# Side-chain replacements in a nanobody against a Methanoculleus DUF7669 protein

Target, a DUF7669 domain-containing protein from Methanoculleus (possibly a single domain of it): MVMVTHREILHAARLLVEITGNNEFTPEEIIVVLKCAGSSHPETDIRTEMRRCSVDSPKHHYTTYDYFEDIGRGRYRLIEKGL

Starting nanobody (VHH): QVQLVESGGGPVEAGGSLRLSCAASGRISSNTLFAWFRQAPGKEREFLSVLRWSGGRMSIADSVKGRFTMSRDPAKITVYLQMNGLKPEDTAVYYCAADRNRRDLVRLLRGEADDWGQGTQVTVSS

Folding the sequences together gives this model.
Amino acid sequence: MVMVTHREILHAARLLVEITGNNEFTPEEIIVVLKCAGSSHPETDIRTEMRRCSVDSPKHHYTTYDYFEDIGRGRYRLIEKGL
Amino acid sequence: QVQLVESGGGPVEAGGSLRLSCAASGRISSNTLFAWFRQAPGKEREFLSVLRWSGGRMSIADSVKGRFTMSRDPAKITVYLQMNGLKPEDTAVYYCAADRNRRDLVRLLRGEADDWGQGTQVTVSS
């Protein structure tokens, strides 16, 4: 059993931002990108890992990564180490 | 709308290479997305790659894992798909597609686009 990695999610986010030119995305958009890239990870696992990589999330802690910021209404953006 | 004409398909031996071209005309802006898809007989259309016109950047679906590279030539208003290490399972009709609004990347990844080309056949013999 292979869990979705922070790197897979980061790559998907960077792709979204690169192509759309907009540093704002939703978990639903990340899920579509990952599925298009061949991922079979459950959507709930992807959402959880996104929260772990968000500096403002209760799931974020010292062993997670500082890629995202929750900007409200279900939207995220890439920050410092995610850029 | 954008008019799209694919070319460069044909027969090729396994392990070989082809470069597909998609000549574009019409209303193309810096925000126009171009994508390559393929459809094998009896299968659903499969997304391969997307490129934003202004950025020159590209993304390739994991299914082709570094064998296919998308690029563009602004002078010829053309996008390309360089296909290396071809396998019989790459046999399909390859389609170029365009989406005038880059905000709908998710729609494009699901196989929905504003404009489509006629397709070009690639046949890879073993």
């Amino acid at each position: 059993m292979v869990m979705v990695t922070h790197r897979e999610i980061l790559h998907a986010a960077r792709l979204l931002v690169e192509i759309t030119g907009n540093n704002e995305f939703t978990p639903e958009e990340i899920i579509v990108v990952l599925k298009c890239a061949g991922s079979s990870h459950p959507e709930t696992d992807i959402r959880t890992e996104m929260r772990r990589c968000s500096v403002d999330s209760p799931k974020h802690h010292y062993t997670t990564y500082d890629y995202f910021e929750d900007i409200g209404r279900g939207r995220y953006r890439l920050i410092e180490k995610g850029l | 709308q954008v008019q799209l004409v694919e070319s460069g398909g044909g027969p090729v031996e396994a392990g070989g290479s082809l470069r597909l071209s998609c000549a574009a005309s019409g209303r193309i802006s810096s925000n126009t997305l171009f994508a390559w898809f393929r459809q094998a007989p009896g299968k659903e259309r499969e997304f391969l790659s997307v490129l934003r016109w202004s950025g020159g950047r590209m993304s390739i679906a994991d299914s082709v894992k570094g064998r296919f590279t998308m690029s563009r030539d602004p002078a010829k208003i053309t996008v390309y798909l360089q296909m290396n290490g071809l396998k019989p399972e790459d046999t399909a009709v390859y389609y170029c597609a365009a989406d005038r609004n880059r905000r709908d990347l998710v729609r494009l990844l699901r196989g929905e686009a504003d404009d489509w080309g006629q397709g070009t056949q690639v046949t890879v013999s073993s």

The site is a largely helical surface formed by target L15, L16, E18, I19, T20, E29, V32, V33 and C36, beside a loop carrying G21 and N22. In the starting nanobody, L33 of CDR1 and R52, R57 and S59 of CDR2 meet the stretch from L15 to I19. CDR3 reaches across the site with R102, L105, V106 and L109, while framework F47 rests on target C36.

Residues are numbered sequentially along each chain, not by an antibody scheme, and every replacement is in the nanobody. All structures and outcomes here are predictions from models, and none has been checked by experiment.

## 1. V106A

V106A is expected to hurt relative to the starting design. In CDR3, V106 lies against target E29 and V32, and alanine lacks the methyl branches that probably make this contact. The candidate has no reliably modelled pose, so that explanation rests on the starting structure. Valine stays.

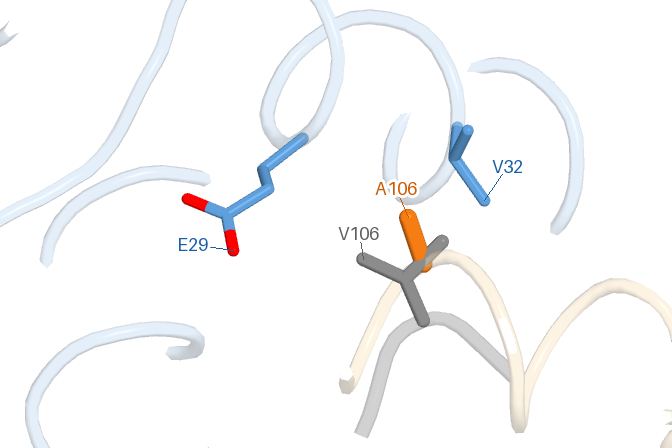
V106A near target E29 and V32, with the old side chain gray, the new one orange and target residues blue. These views use one predicted model apiece and draw its polar contacts as dashes; the text goes by what most predictions agree on, which may be fewer bonds.

## 2. L109P

With L109P, predicted affinity falls sharply. L109, also in CDR3, covers a hydrophobic patch of target V32, V33 and C36. No dependable pose emerges with proline, which has less reach and may distort the loop by restricting its backbone. The starting design remains the best so far.

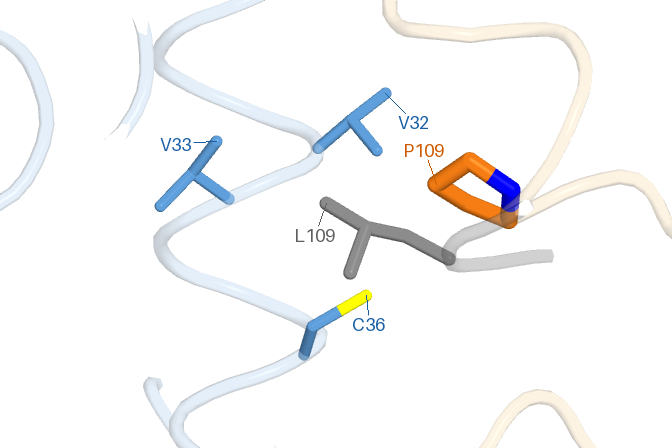
L109P with target V32, V33 and C36.

## 3. R52F and V106R

Combining R52F and V106R sends computed binding far down. R52 lies on target I19 and hydrogen-bonds to the backbone of E18 and I19, which a phenylalanine side chain cannot do. V106R puts a long, charged residue where valine met target E29 and V32. The resulting pose is uncertain, and the loss cannot be divided between the replacements. Neither is kept.

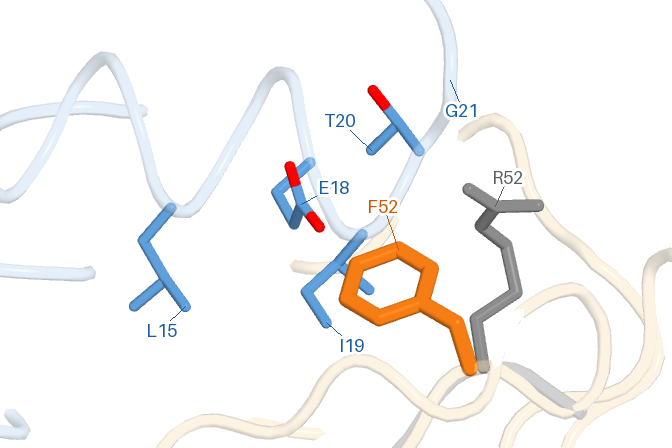
R52F, laid onto the earlier design's pose, with target L15, E18, I19, T20 and G21.

## 4. D99I and R103L

When D99I and R103L are made together, the modelled interface improves. Neither original CDR3 residue touches the target consistently, and I99 does not either. L103, however, settles against target N22, and nanobody R110 gains a contact with V32. The leucine may extend the interface, or the isoleucine may help shape the loop, but their contributions are not separated. This candidate becomes the best design so far.

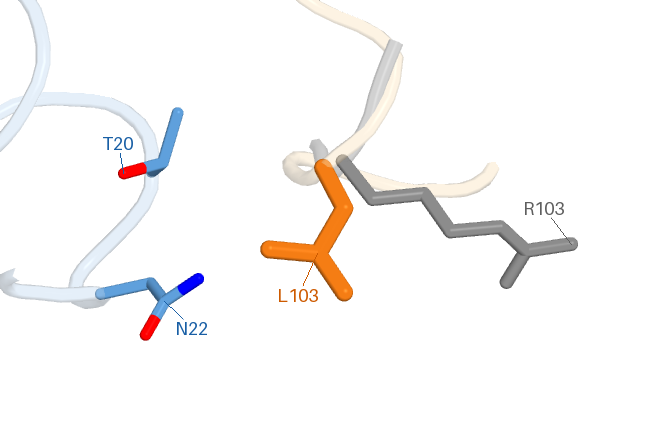
R103L beside target T20 and N22.

## 5. G56S and L105I

Predicted affinity falls with G56S and L105I. G56 in CDR2 only grazes target E18 and I19, and serine makes no lasting contact. L105 in CDR3 spans target L16, I19 and T20, whereas isoleucine retains only I19, perhaps because branching nearer the backbone limits its reach. Nanobody R52 also loses its hydrogen bonds to the target backbone, and L103 shifts from N22 to T20. Either replacement could be responsible, and both are dropped.

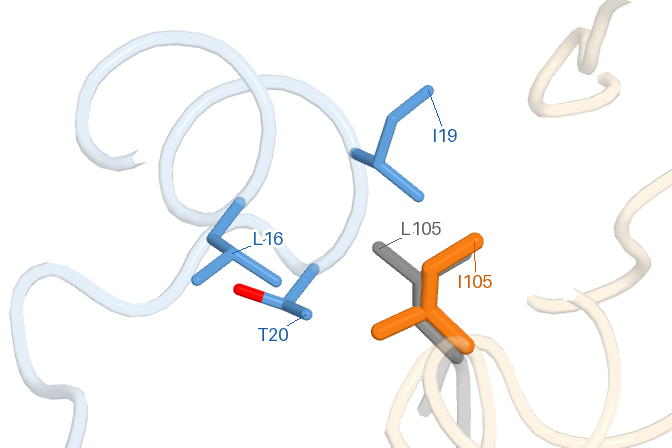
L105I with target L16, I19 and T20.

## 6. L33R and R110A

The pair L33R and R110A is expected to hurt badly. L33 makes a nonpolar contact with target I19, a poor partner for a charged arginine. R110 forms a salt bridge with target E28 and leans on V32, and alanine has neither its charge nor its length. These are plausible costs, but the candidate cannot be placed reliably and neither change is isolated. The best design so far is unchanged.

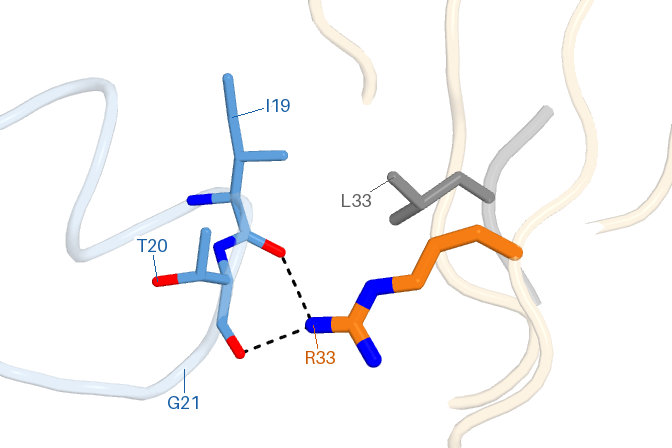
L33R near target I19, T20 and G21.

## 7. V106R

With V106R alone, computed binding goes down steeply. Although target E29 offers an opposite charge, no trustworthy pose forms, suggesting that the space beside V32 suits a compact, nonpolar residue. This replacement could account for the loss in candidate 3, leaving the effect of R52F unknown. It is discarded.

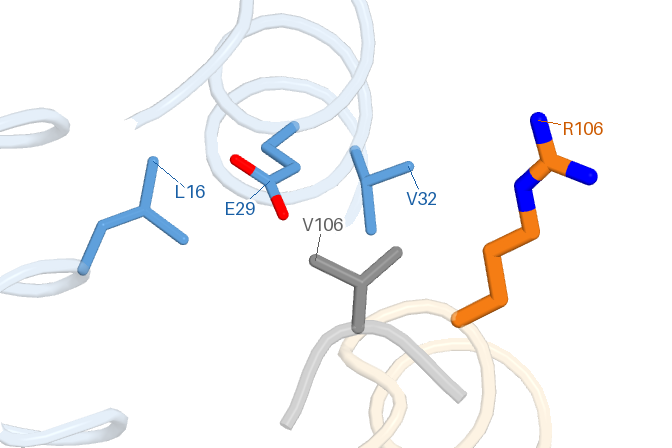
V106R with target L16, E29 and V32.

## 8. V106F and L109M

The modelled interface deteriorates greatly with V106F and L109M. F106 keeps valine's partners and also reaches target L16, while M109 still covers V32, V33 and C36. Elsewhere, nanobody L105 loses L16 and R110 loses V32. The ring may crowd its neighbours, or flexible methionine may fit less well, but the contacts do not readily explain so large a decline. Neither replacement is retained.

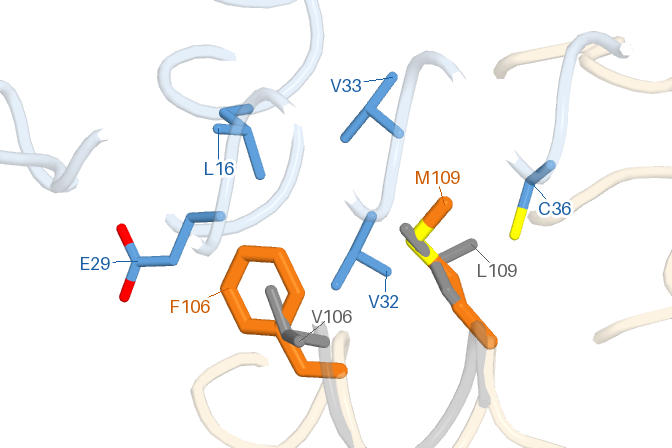
V106F and L109M among target L16, E29, V32, V33 and C36.

## 9. G56P and L109W

G56P with L109W makes predicted affinity fall substantially. P56 loses glycine's faint contact with target E18 and I19. W109 adds target L15 and L16 to leucine's partners, but nanobody F47 leaves C36, V106 leaves V32, and R52 loses its hydrogen bond to I19. The bulky ring may push the surfaces apart, although proline could also disturb CDR2. The candidate is set aside.

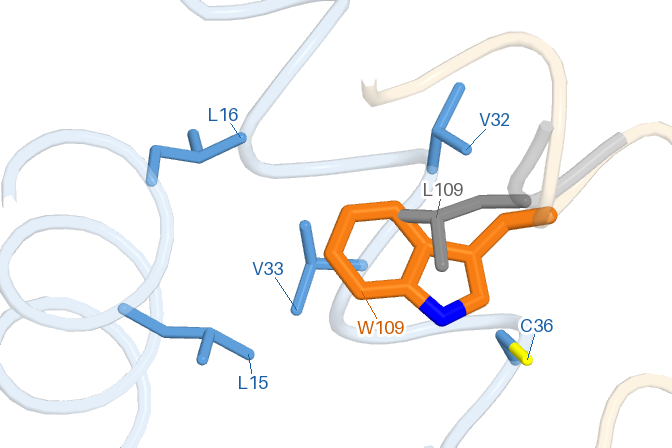
L109W with target L15, L16, V32, V33 and C36.

## 10. L33Y

For L33Y, computed binding goes down by a wide margin. The CDR1 leucine sits against target I19, and with tyrosine the model finds no convincing pose. Since the candidate containing L33R fared similarly, this position may have little room for larger or more polar side chains. Leucine is kept.

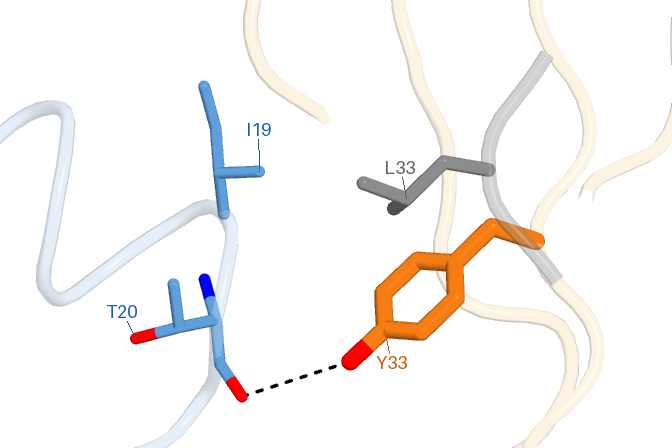
L33Y beside target I19 and T20.

## 11. L109Y

L109Y is expected to hurt severely. Tyrosine still touches target V32 and C36 but misses V33, and nanobody R110 loses V32. A flat ring with a polar tip probably fits this patch less well than leucine's branched end. Alongside the proline, methionine and tryptophan candidates, this suggests that shape matters here as well as hydrophobicity. L109 stays.

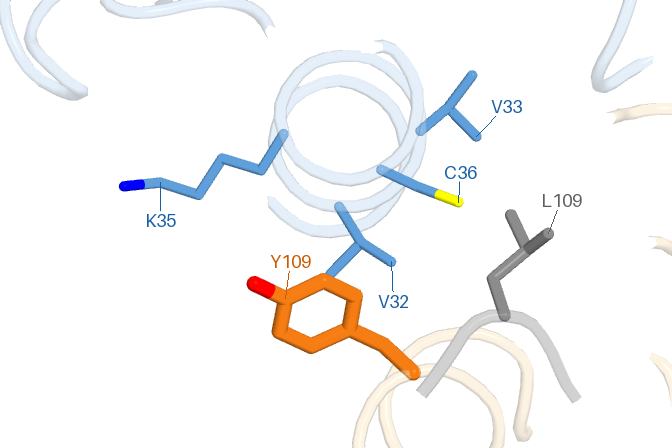
L109Y with target V32, V33, K35 and C36.

## 12. R57G and R110E

R57G and R110E together leave predicted affinity about the same. In the best design so far, R57 merely brushes target E18 and I19, as does glycine. E110 keeps the contact with target V32 but gives up the salt bridge to E28, which therefore appears dispensable in this combination.

Other changes may offset one another. Nanobody D62 gains a backbone-to-backbone hydrogen bond with target A37 and L103 gains T20, while R52 loses its hydrogen bond to I19 and L105 loses L16. The pair is not carried forward.

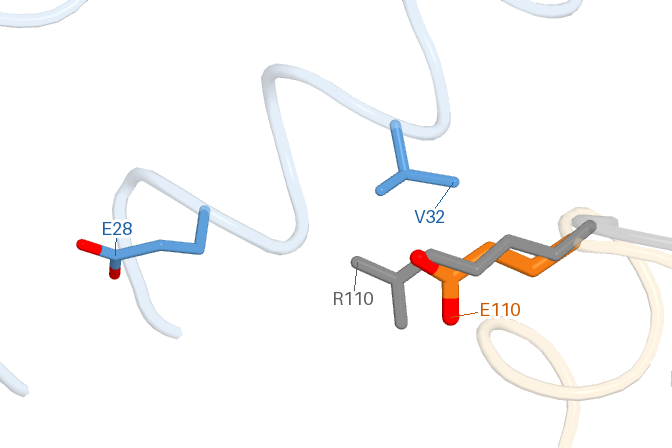
R110E near target E28 and V32.

## 13. R102V

After R102V, the modelled interface deteriorates. R102 in CDR3 both rests on target T20 and hydrogen-bonds to its backbone. Valine preserves only the nonpolar contact, and nanobody R52 also loses its hydrogen bond to E18. This edge of the site seems to favor a long side chain that can donate hydrogen bonds, so arginine is retained.

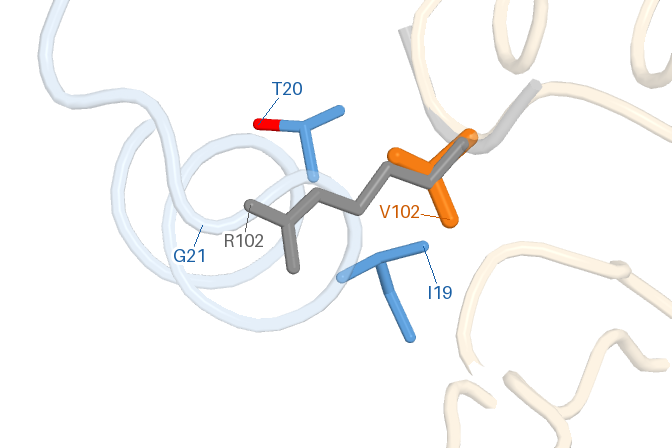
R102V with target I19, T20 and G21.

## 14. L103P

Predicted affinity falls steeply on introducing L103P. Proline touches target T20 in place of leucine's N22, and nanobody R110 loses V32. The arginine originally here made no steady target contact, so losing N22 alone seems an insufficient explanation. Proline more likely strains the CDR3 backbone. The replacement is dropped.

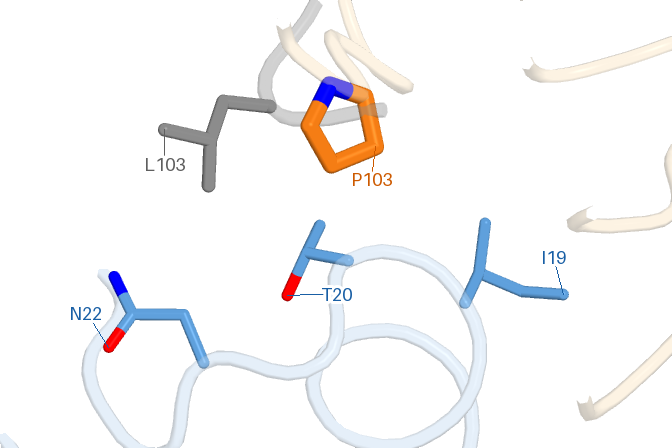
L103P near target I19, T20 and N22.

## 15. L105F

With L105F, computed binding goes up. Phenylalanine keeps leucine's contacts with target L16, I19 and T20 and extends to L15. Nanobody R102 gains hydrogen bonds to the backbone of E18 and I19 and also lies against I19, while R52 loses its bond to I19. This hydrophobic surface appears to reward broad coverage, consistent with the narrower footprint of isoleucine in candidate 5. The candidate becomes the best design so far.

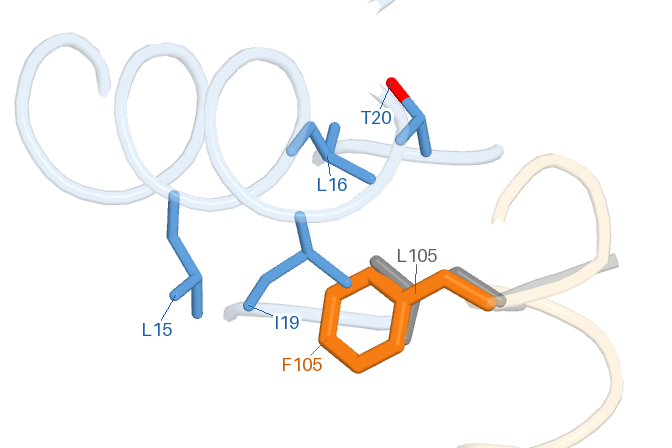
L105F with target L15, L16, I19 and T20.

## 16. M58T

M58T is expected to help. In CDR2, M58 lies against target L15, E18 and I19, whereas threonine has no persistent target contact. Nanobody V50 now meets I19, and R102 gives up its recently gained interactions with E18 and I19. The shorter side chain may let CDR2 settle more comfortably, but the contacts do not clearly explain the gain. The replacement is kept.

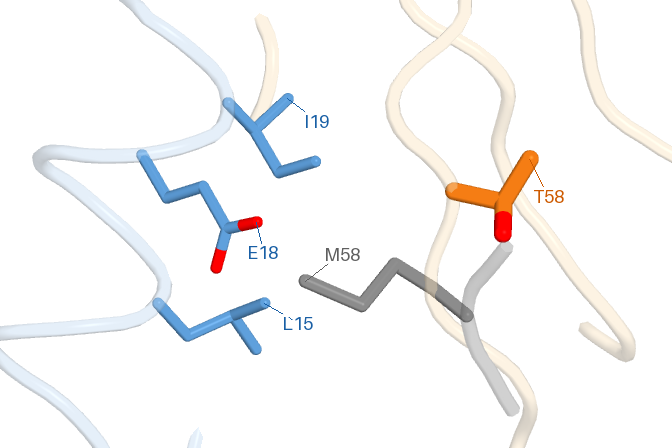
M58T near target L15, E18 and I19.

## The best design and what the target favors

Candidate 16 is the best design overall. It carries M58T, D99I, R103L and L105F, has a confidently modelled interface, and far exceeds the starting design in predicted affinity.

Final nanobody: QVQLVESGGGPVEAGGSLRLSCAASGRISSNTLFAWFRQAPGKEREFLSVLRWSGGRTSIADSVKGRFTMSRDPAKITVYLQMNGLKPEDTAVYYCAAIRNRLDFVRLLRGEADDWGQGTQVTVSS

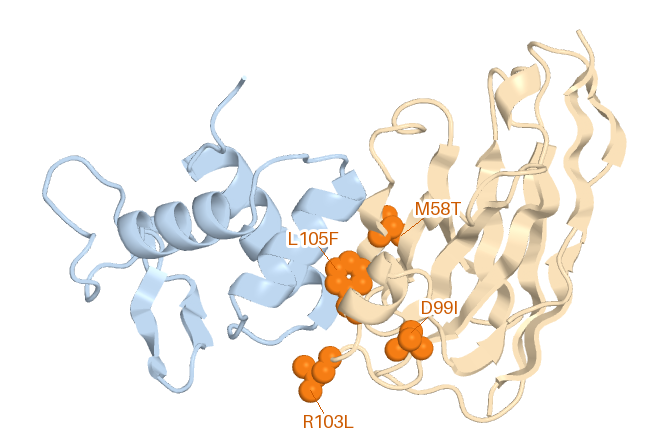
The whole final complex, with the target pale blue, the nanobody pale orange and side chains that differ from the start as orange spheres.

The predictions favor a closely fitted hydrophobic core. Nanobody position 105 benefits from an aromatic ring, which covers target L15, L16 and I19 in the final model. Position 106 prefers compact valine against E29 and V32, and position 109 prefers leucine over V32, V33 and C36. Leucine at 33 suits target I19, with V50 also meeting I19 and F47 meeting C36.

At the rim, the models favor a hydrogen-bond donor at 102, where arginine reaches the backbone of target T20. Nanobody R52 bonds to the backbone of E18, though its contribution is not isolated. R57 forms a salt bridge with E18 and R110 touches V32, but replacing them together in an earlier design changes little. Leucine at 103, beside target N22, is favored as a pair with isoleucine at 99, and threonine is preferred to methionine at 58.

The predictions argue against proline at 103 or 109, alanine or arginine at 106, tyrosine at 33 or 109, and valine at 102. Candidates with phenylalanine at 106 or tryptophan at 109 also fare poorly, each alongside another replacement, even though these rings reach more of the target. Added bulk is favored only where it appears to fit the surface, as at position 105.